The target is a bacterial SRPBCC family protein.

Target sequence: MKYSCNVEIEAPLKQVVALWKNEKHFAQWQDGFKSMEHLQGIPNTVGAKSRIKLNQGKREIVLIETILENNLPVEKSALYEHLHMSNTQTSRFEYIDDTHTRYISEVEYVKFNGFVPKLMSKLFPKLFKKQSQKWMNQFKVFAETSIK

Starting minibinder sequence: MDFDDLSLDEQIRALRELMEFFEFFADADEDGTFEFDDEDKEEYNEAFRLQVELFRKLYRRYGDENPELRELLADLIASLNERELEIFYEVFGQ

Computed backbone of the complex, before any changes:
């Protein structure tokens, strides 16, 4: 399963990326974000691993992030591994003009661990995309509010 | 389909996981996390029909002898809204 989302942000690219990459802000736009703990490697370099914890509904979700590529301010890619499934995500930032940035996310689910996650990925592909788009829209609001 | 290849314990665990996924989507709809259009509602209803079919299959085979499965079915029914109850009785009675 694979999808792409985008949003246009009324803010300069450098400032957008600075807010996006700052862990202190994750809770402002990522629903349920609890913590990010560096585990190994040089932070934000290829192969670096971090543990991310999120609350979603009644559950704590634990992810292991592995950096696949970091070419910010242009793009960053990571692998996210969860008990039930794993996905890659590439975040890209495109210059539109001095006050507008396009934020693009490309997500690919590469592994499903068990019957239920595999089934849900086939039955609800649009809802996975809608969740990703929601977080991107929330980042837009956060960034436009913070930079102005 | 991989469901029939699972052990009974694995099948019961799969049904619990399905209930949790549907509960997550219901909570997300209530708080506005998702905007369900007509196509999304159809996808949801089709997936819910499949959930009921899996419960029916397991209950018919093991329900008389498995208290955990009976309790799980009761928990499912207690969690359903009016639309889901309509689908449940339509499908489970087949």
């Amino acid at each position: 399963m694979k999808y792409s989302c985008n949003v246009e942000i009324e803010a300069p690219l450098k400032q957008v990326v600075a807010l996006w990459k700052n862990e202190k802000h994750f809770a402002q736009w990522q629903d349920g974000f609890k913590s990010m703990e560096h585990l190994q490697g040089i932070p934000n370099t290829v192969g670096a691993k971090s543990r991310i914890k999120l609350n979603q509904g009644k559950r704590e979700i634990v992810l292991i992030e592995t950096i696949l590529e970091n070419n910010l301010p242009v793009e960053k890619s990571a692998l996210y591994e969860h008990l039930h499934m794993s996905n890659t995500q590439t975040s890209r930032f495109e210059y539109i003009d001095d006050t507008h940035t396009r934020y693009i996310s490309e997500v690919e689910y590469v592994k499903f661990n068990g019957f239920v996650p595999k089934l849900m990925s086939k039955l609800f592909p649009k809802l996975f995309k809608k969740q990703s788009q929601k977080w991107m829209n929330q980042f837009k609001v956060f960034a436009e509010t913070s930079i102005k | 389909m991989d469901f029939d290849d699972l052990s009974l314990d694995e099948q019961i665990r799969a049904l619990r996981e399905l209930m949790e996924f549907f509960e997550f989507f219901a909570d997300a709809d209530e708080d506005g996390t998702f905007e369900f259009d007509d196509e999304d509602k159809e996808e949801y209803n089709e997936a819910f029909r499949l959930q009921v079919e899996l419960f029916r299959k397991l209950y018919r085979r093991y329900g008389d002898e498995n208290p955990e499965l009976r309790e799980l079915l009761a928990d499912l029914i207690a969690s359903l809204n009016e639309r889901e109850l309509e689908i449940f009785y339509e499908v489970f009675g087949q």

All structures and outcomes here are computed rather than measured, with each mutation judged by the score of its predicted interface.

## Mutant 1: F3Y

F3Y scores about level with the starting design, which remains the current lead. The binder's Phe3 sits in the N-terminal loop and rests against the target's Phe115. Tyrosine adds a hydroxyl to that ring, but its predicted placement is too uncertain to say what it touches.

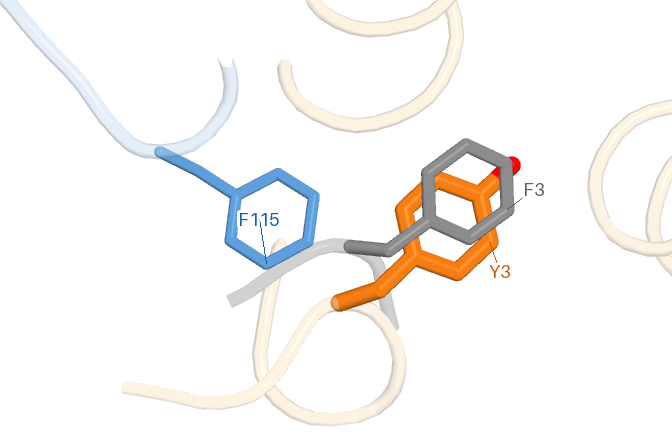
F3Y beside the target's Phe115, with the old side chain in gray, the new one in orange and the target in blue. Each close-up shows one of several predicted models, with close polar atoms joined by dashes; the discussion ignores those that don't recur across predictions.

## Mutant 2: F21E

F21E is far superior by the score and becomes the current lead. In the binder's first helix, Phe21 lies against the target's Val116 and Met120. Glu21 gives up Val116, keeps Met120 and forms a salt bridge with the target's Arg59.

Glutamate probably suits this spot because its methylene groups can meet the methionine while its charged tip pairs with the arginine. Elsewhere, the binder's Met1 and Phe34 pick up contacts with the target's Lys118 and Gln56, respectively.

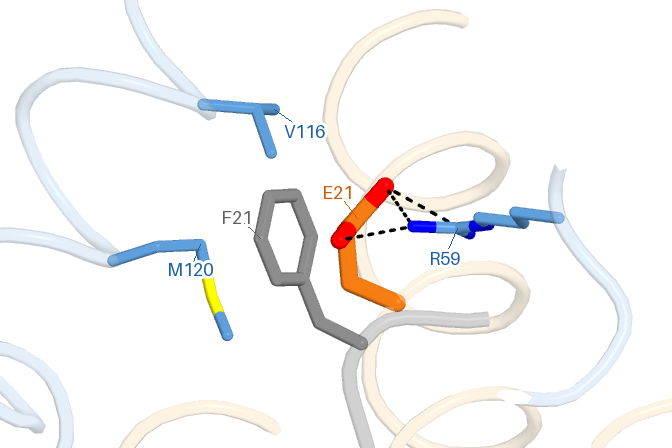
F21E with the target's Arg59, Val116 and Met120.

## Mutant 3: D27E and E43D

Together, D27E and E43D are superior to the current lead by the score, and both are carried forward. In the binder's first helix, Asp27 has a salt bridge with the target's Lys58, which the longer Glu27 only grazes. In its second helix, Glu43 leans on the target's Phe124, whereas Asp43 pairs with the target's Lys126. The binder's Met1 also lets go of the target's Lys118.

One salt bridge is thus traded for another. The new one may be better placed, but neither mutation can be credited alone.

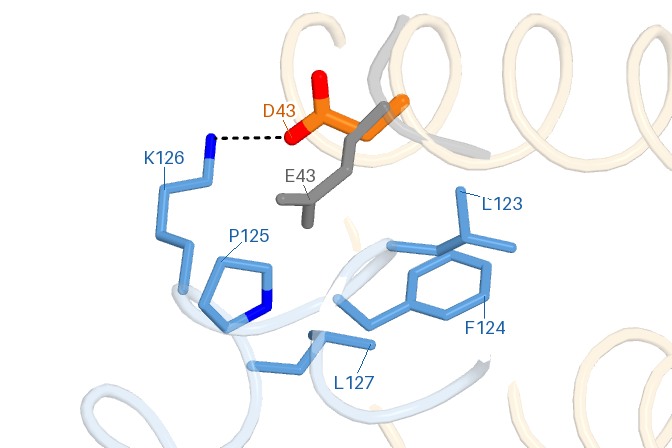
E43D with the target's Leu123, Phe124, Pro125, Lys126 and Leu127.

## Mutant 4: L18F

By the score, L18F is far inferior, and it is dropped. Leu18, in the binder's first helix, touches the target's Val116 and Leu119. Phe18 keeps Leu119 but exchanges Val116 for Met120. Both side chains are hydrophobic, so the likely problem is shape: a broad, rigid ring may fit this stretch of target helix less well than leucine.

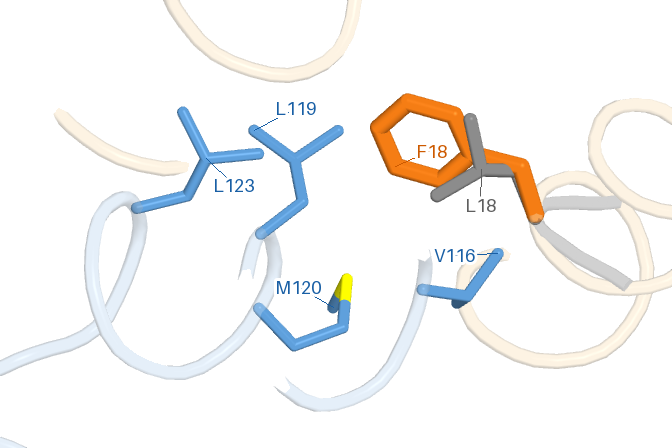
L18F with the target's Val116, Leu119, Met120 and Leu123.

## Mutant 5: F24W

F24W leaves the score essentially unchanged, so the current lead stands. Both rings, projecting from the binder's first helix, lie against the target's Gln56 and Arg59. Tryptophan adds a hydrogen bond to the Gln56 backbone, but the binder's Phe34 loses contact with that same residue. The gain and loss may cancel.

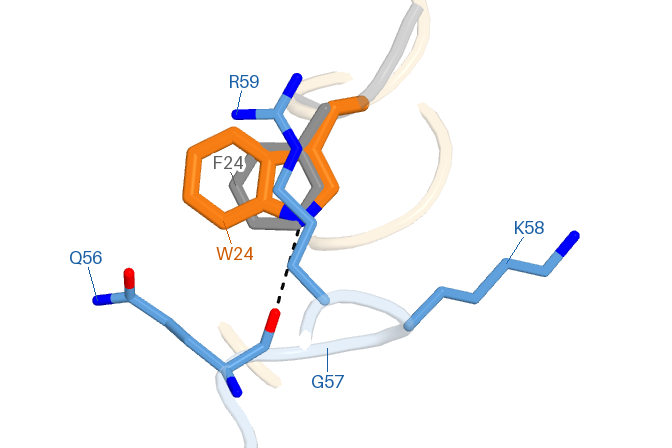
F24W with the target's Gln56, Gly57, Lys58 and Arg59.

## Mutant 6: Y44W

Y44W roughly ties with the current lead and is not kept. Tyr44, in the binder's second helix, meets the target's Phe124, and Trp44 does the same. The larger ring finds no additional partner, which may be why it adds nothing.

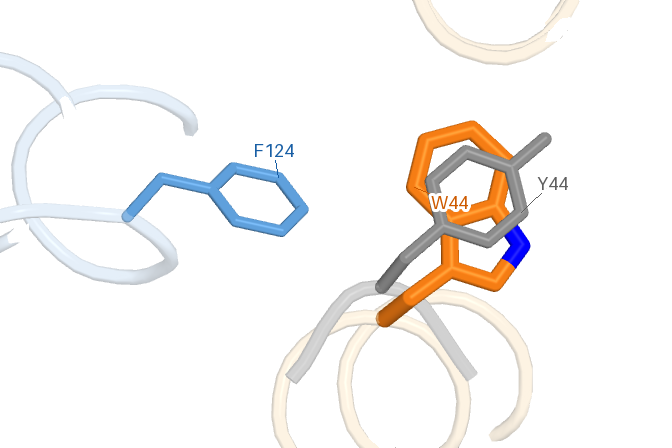
Y44W beside the target's Phe124.

## Mutant 7: L54F

L54F proves superior by the score and takes over as the current lead. Leu54, further along the binder's second helix, has no consistent contact with the target. Phe54 reaches the target's Phe115 and Leu119, suggesting that the longer side chain closes a gap and covers more hydrophobic surface. The gain comes even though the binder's Tyr44 parts from the target's Phe124.

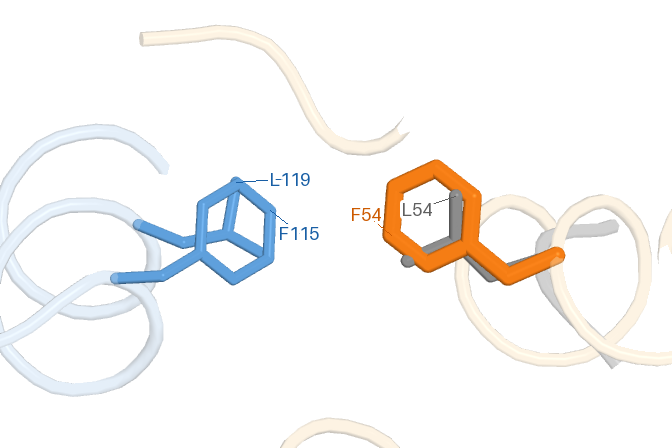
L54F with the target's Phe115 and Leu119.

## Mutant 8: D38P

With D38P the score hardly moves, and the current lead stays. Position 38 begins the binder's second helix, a place where proline is often tolerated, and neither residue engages the target steadily. Nearby, the binder's Asp37 and Asp40 gain salt bridges to the target's Lys126, while the binder's Glu35 loses one to the target's Lys134. The charge pairs appear to reshuffle without net benefit.

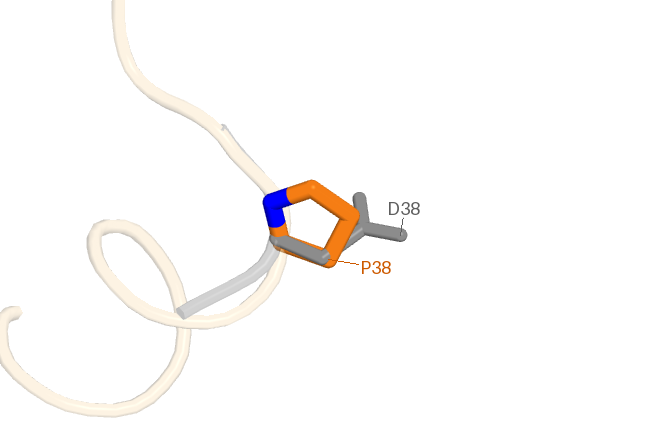
D38P, with no target residue near enough to draw.

## Mutant 9: E17D and E27K

The pair E17D and E27K is inferior by the score and is discarded. Both lie in the binder's first helix. Asp17 retains the contact Glu17 has with the target's Val116, while Lys27 loses Glu27's faint touch on the target's Lys58. A backbone hydrogen bond between the binder's Glu35 and the target's Lys130 also disappears.

A positive charge near this lysine-rich surface is plausibly unfavorable, although its effect cannot be separated from the shortening at position 17.

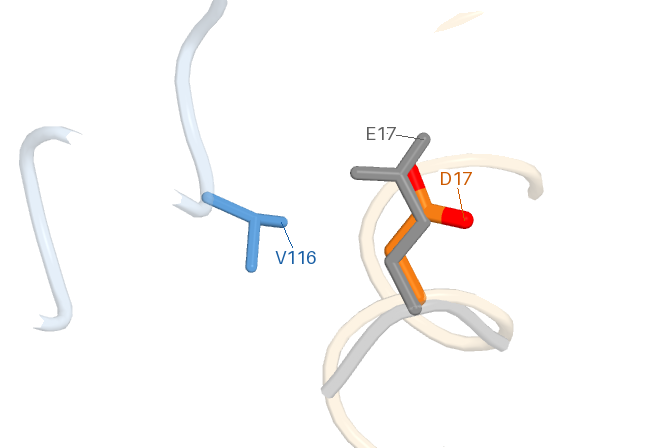
E17D beside the target's Val116.

## Mutant 10: L18F

L18F, now made in a binder carrying Phe54, again comes out inferior by the score, so Leu18 stays. The ring keeps leucine's target partners, Val116 and Leu119, and adds Phe115 and Met120. The binder's Tyr44 also regains the target's Phe124.

However, the binder's Ala14 and Leu50 lose the target's Phe115 and Leu123, respectively, and its Glu35 loses the backbone hydrogen bond to the target's Lys130. The bulkier residue seems to make its own contacts at the expense of the wider fit.

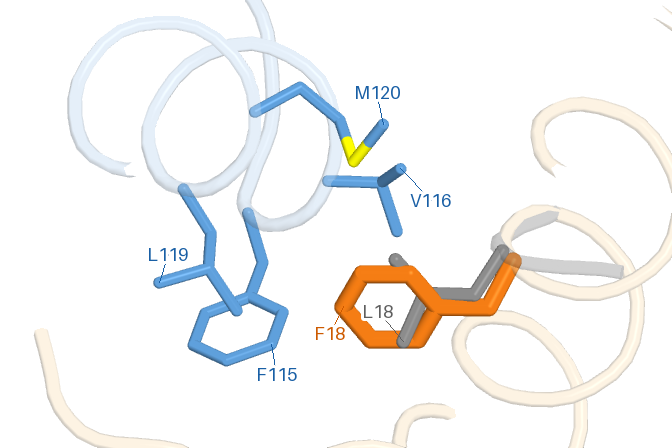
L18F with the target's Phe115, Val116, Leu119 and Met120.

## Mutant 11: F3I

The score rates F3I far inferior to the current lead, and it is rejected. Like Phe3, Ile3 reaches from the binder's N-terminal loop to the target's Phe115. The differences lie elsewhere: the binder's Ala14 separates from Phe115 and its Leu50 from the target's Leu119 and Leu123, although its Tyr44 recovers the target's Phe124.

Since tyrosine is tolerated here in the starting design, a flat aromatic ring may seat the binder in a way that branched isoleucine cannot.

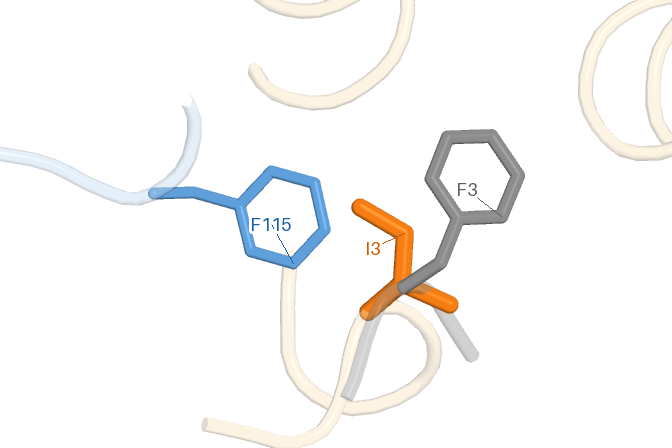
F3I beside the target's Phe115.

## Mutant 12: F25Y

F25Y scores on a par with the current lead and is left behind. From the binder's first helix, either ring contacts the target's Met120, Phe124 and Leu127, so the hydroxyl brings no new partner.

Elsewhere, the binder gains a hydrogen bond from Thr33 to the backbone of the target's Gly57, a salt bridge from Asp40 to the target's Lys126, and contact between Tyr44 and the target's Phe124. Its Met1 leaves the target's Phe115. These shifts do not readily explain the tie.

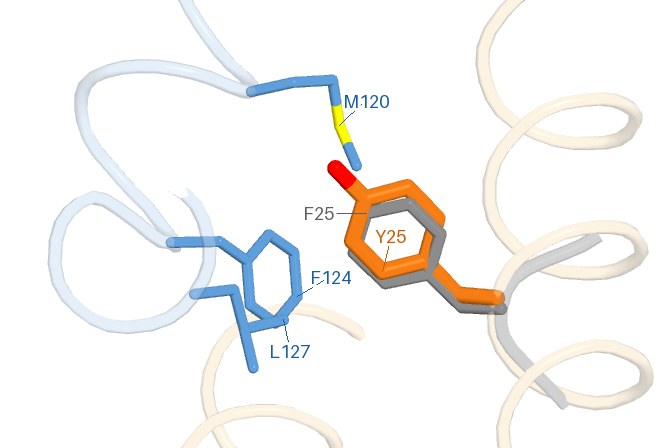
F25Y with the target's Met120, Phe124 and Leu127.

## Mutant 13: F25M

F25M is superior by the score, making it the current lead. The binder's Met25 keeps the target's Met120 and Phe124 but gives up the ring's contact with Leu127. The contacts alone do not account for the gain. One possibility is that flexible methionine settles between these hydrophobic residues more easily than either aromatic ring does.

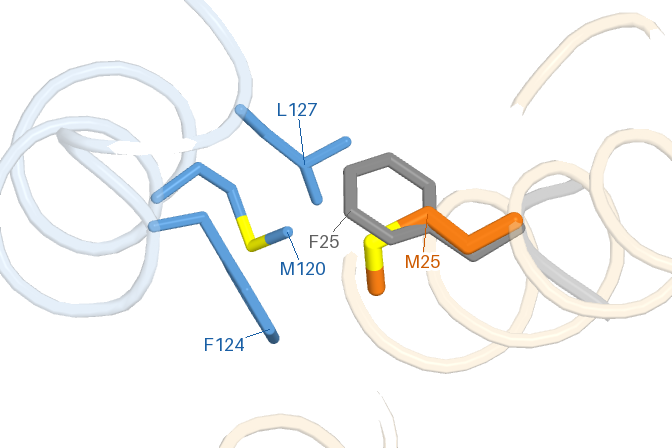
F25M with the target's Met120, Phe124 and Leu127.

## Mutant 14: G32P

G32P yields a far inferior score and is not adopted. Gly32, in the loop between the binder's first two helices, just brushes the target's Lys134, and Pro32 has no lasting target contact.

The surrounding contacts rearrange. The binder's Asp31 gains a salt bridge to Lys134, and its Phe34 meets the target's Lys130 and Lys134. Meanwhile, the binder's Thr33 loses the target's Gln56 and Gly57, and its Ala14 loses the target's Phe115. Proline cannot adopt many of the backbone angles open to glycine, so it probably forces a less suitable loop shape.

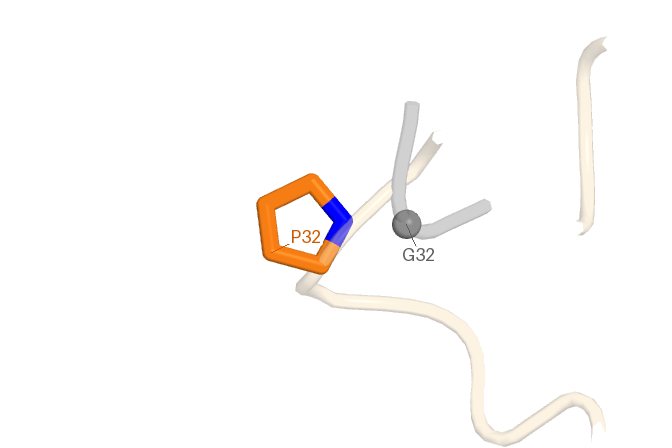
G32P, with the old binder overlaid on the new pose and no target residue near enough to draw.

## Mutant 15: R13K and R61K

Combining R13K and R61K makes no real difference to the score, and neither is retained. These positions, in the binder's first and second helices, make no steady contact with the target before or after. Both swaps also preserve the positive charge, consistent with the neutral result.

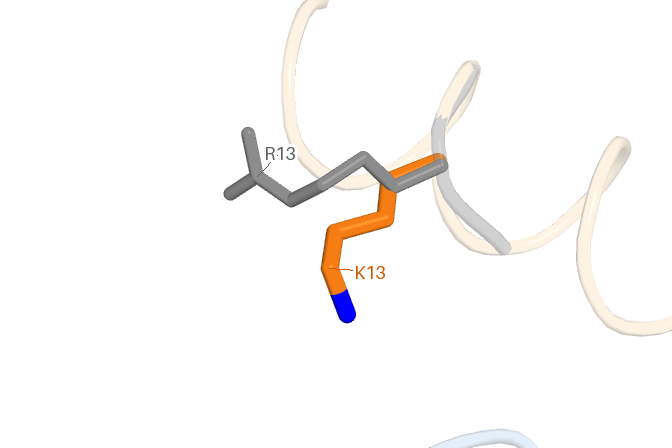
R13K, with no target residue close enough to show.

## Mutant 16: F24W

F24W, this time alongside Met25 and Phe54, is neither superior nor inferior by the score, so Phe24 stays. The binder's Trp24 preserves the contacts with the target's Gln56 and Arg59 and again hydrogen-bonds to the Gln56 backbone. Now the binder's Met25 loses the target's Met120, and its Phe54 loses the target's Leu119. In both backgrounds, lost packing may offset the extra bond.

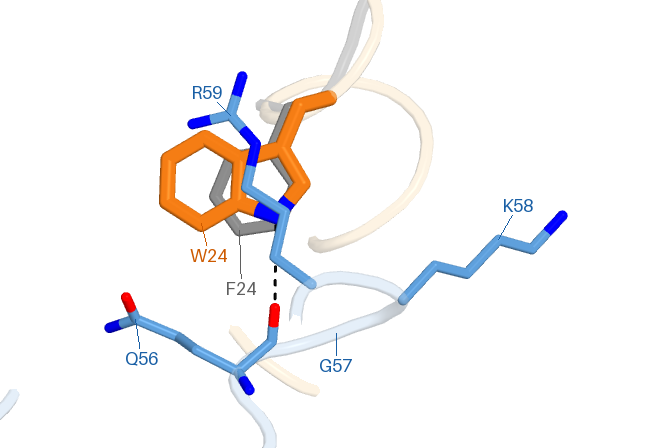
F24W with the target's Gln56, Gly57, Lys58 and Arg59.

## The final design

The best design carries F21E, F25M, D27E, E43D and L54F. It is far superior to the start by the score, and its interface is predicted with confidence.

Final sequence: MDFDDLSLDEQIRALRELMEEFEFMAEADEDGTFEFDDEDKEDYNEAFRLQVEFFRKLYRRYGDENPELRELLADLIASLNERELEIFYEVFGQ

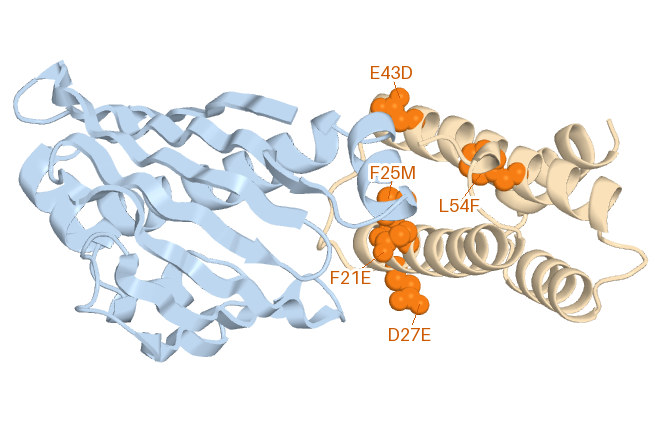
The final complex, with the target in pale blue, the binder in pale orange and the side chains that differ from the start as orange spheres.

## What this target wants from a binder

The predictions favor well-fitted hydrophobic cover for the target's Phe115, Val116, Leu119, Met120, Leu123, Phe124 and Leu127. On the binder, that means an aromatic ring at position 3, leucine at 18, methionine at 25 and phenylalanine at 54, supported by Leu6, Ala14, Phe34, Phe36, Ala47 and Leu50.

Around that patch, they favor acidic side chains facing the target's positive charges. The binder's Glu21 pairs with the target's Arg59, its Glu39 with Lys126, and its Asp37 and Asp40 with Lys130. The role of the binder's Asp43 is less certain, since in the final model it rests on the target's Phe124 instead of pairing with Lys126.

The predictions argue against phenylalanine at binder position 18, isoleucine at 3, proline in place of Gly32, and the combination of Asp17 with Lys27. Tryptophan at 24 or 44 brings no predicted benefit. Extra bulk is favored at position 54, where it carries a side chain that falls short of the target onto the hydrophobic patch.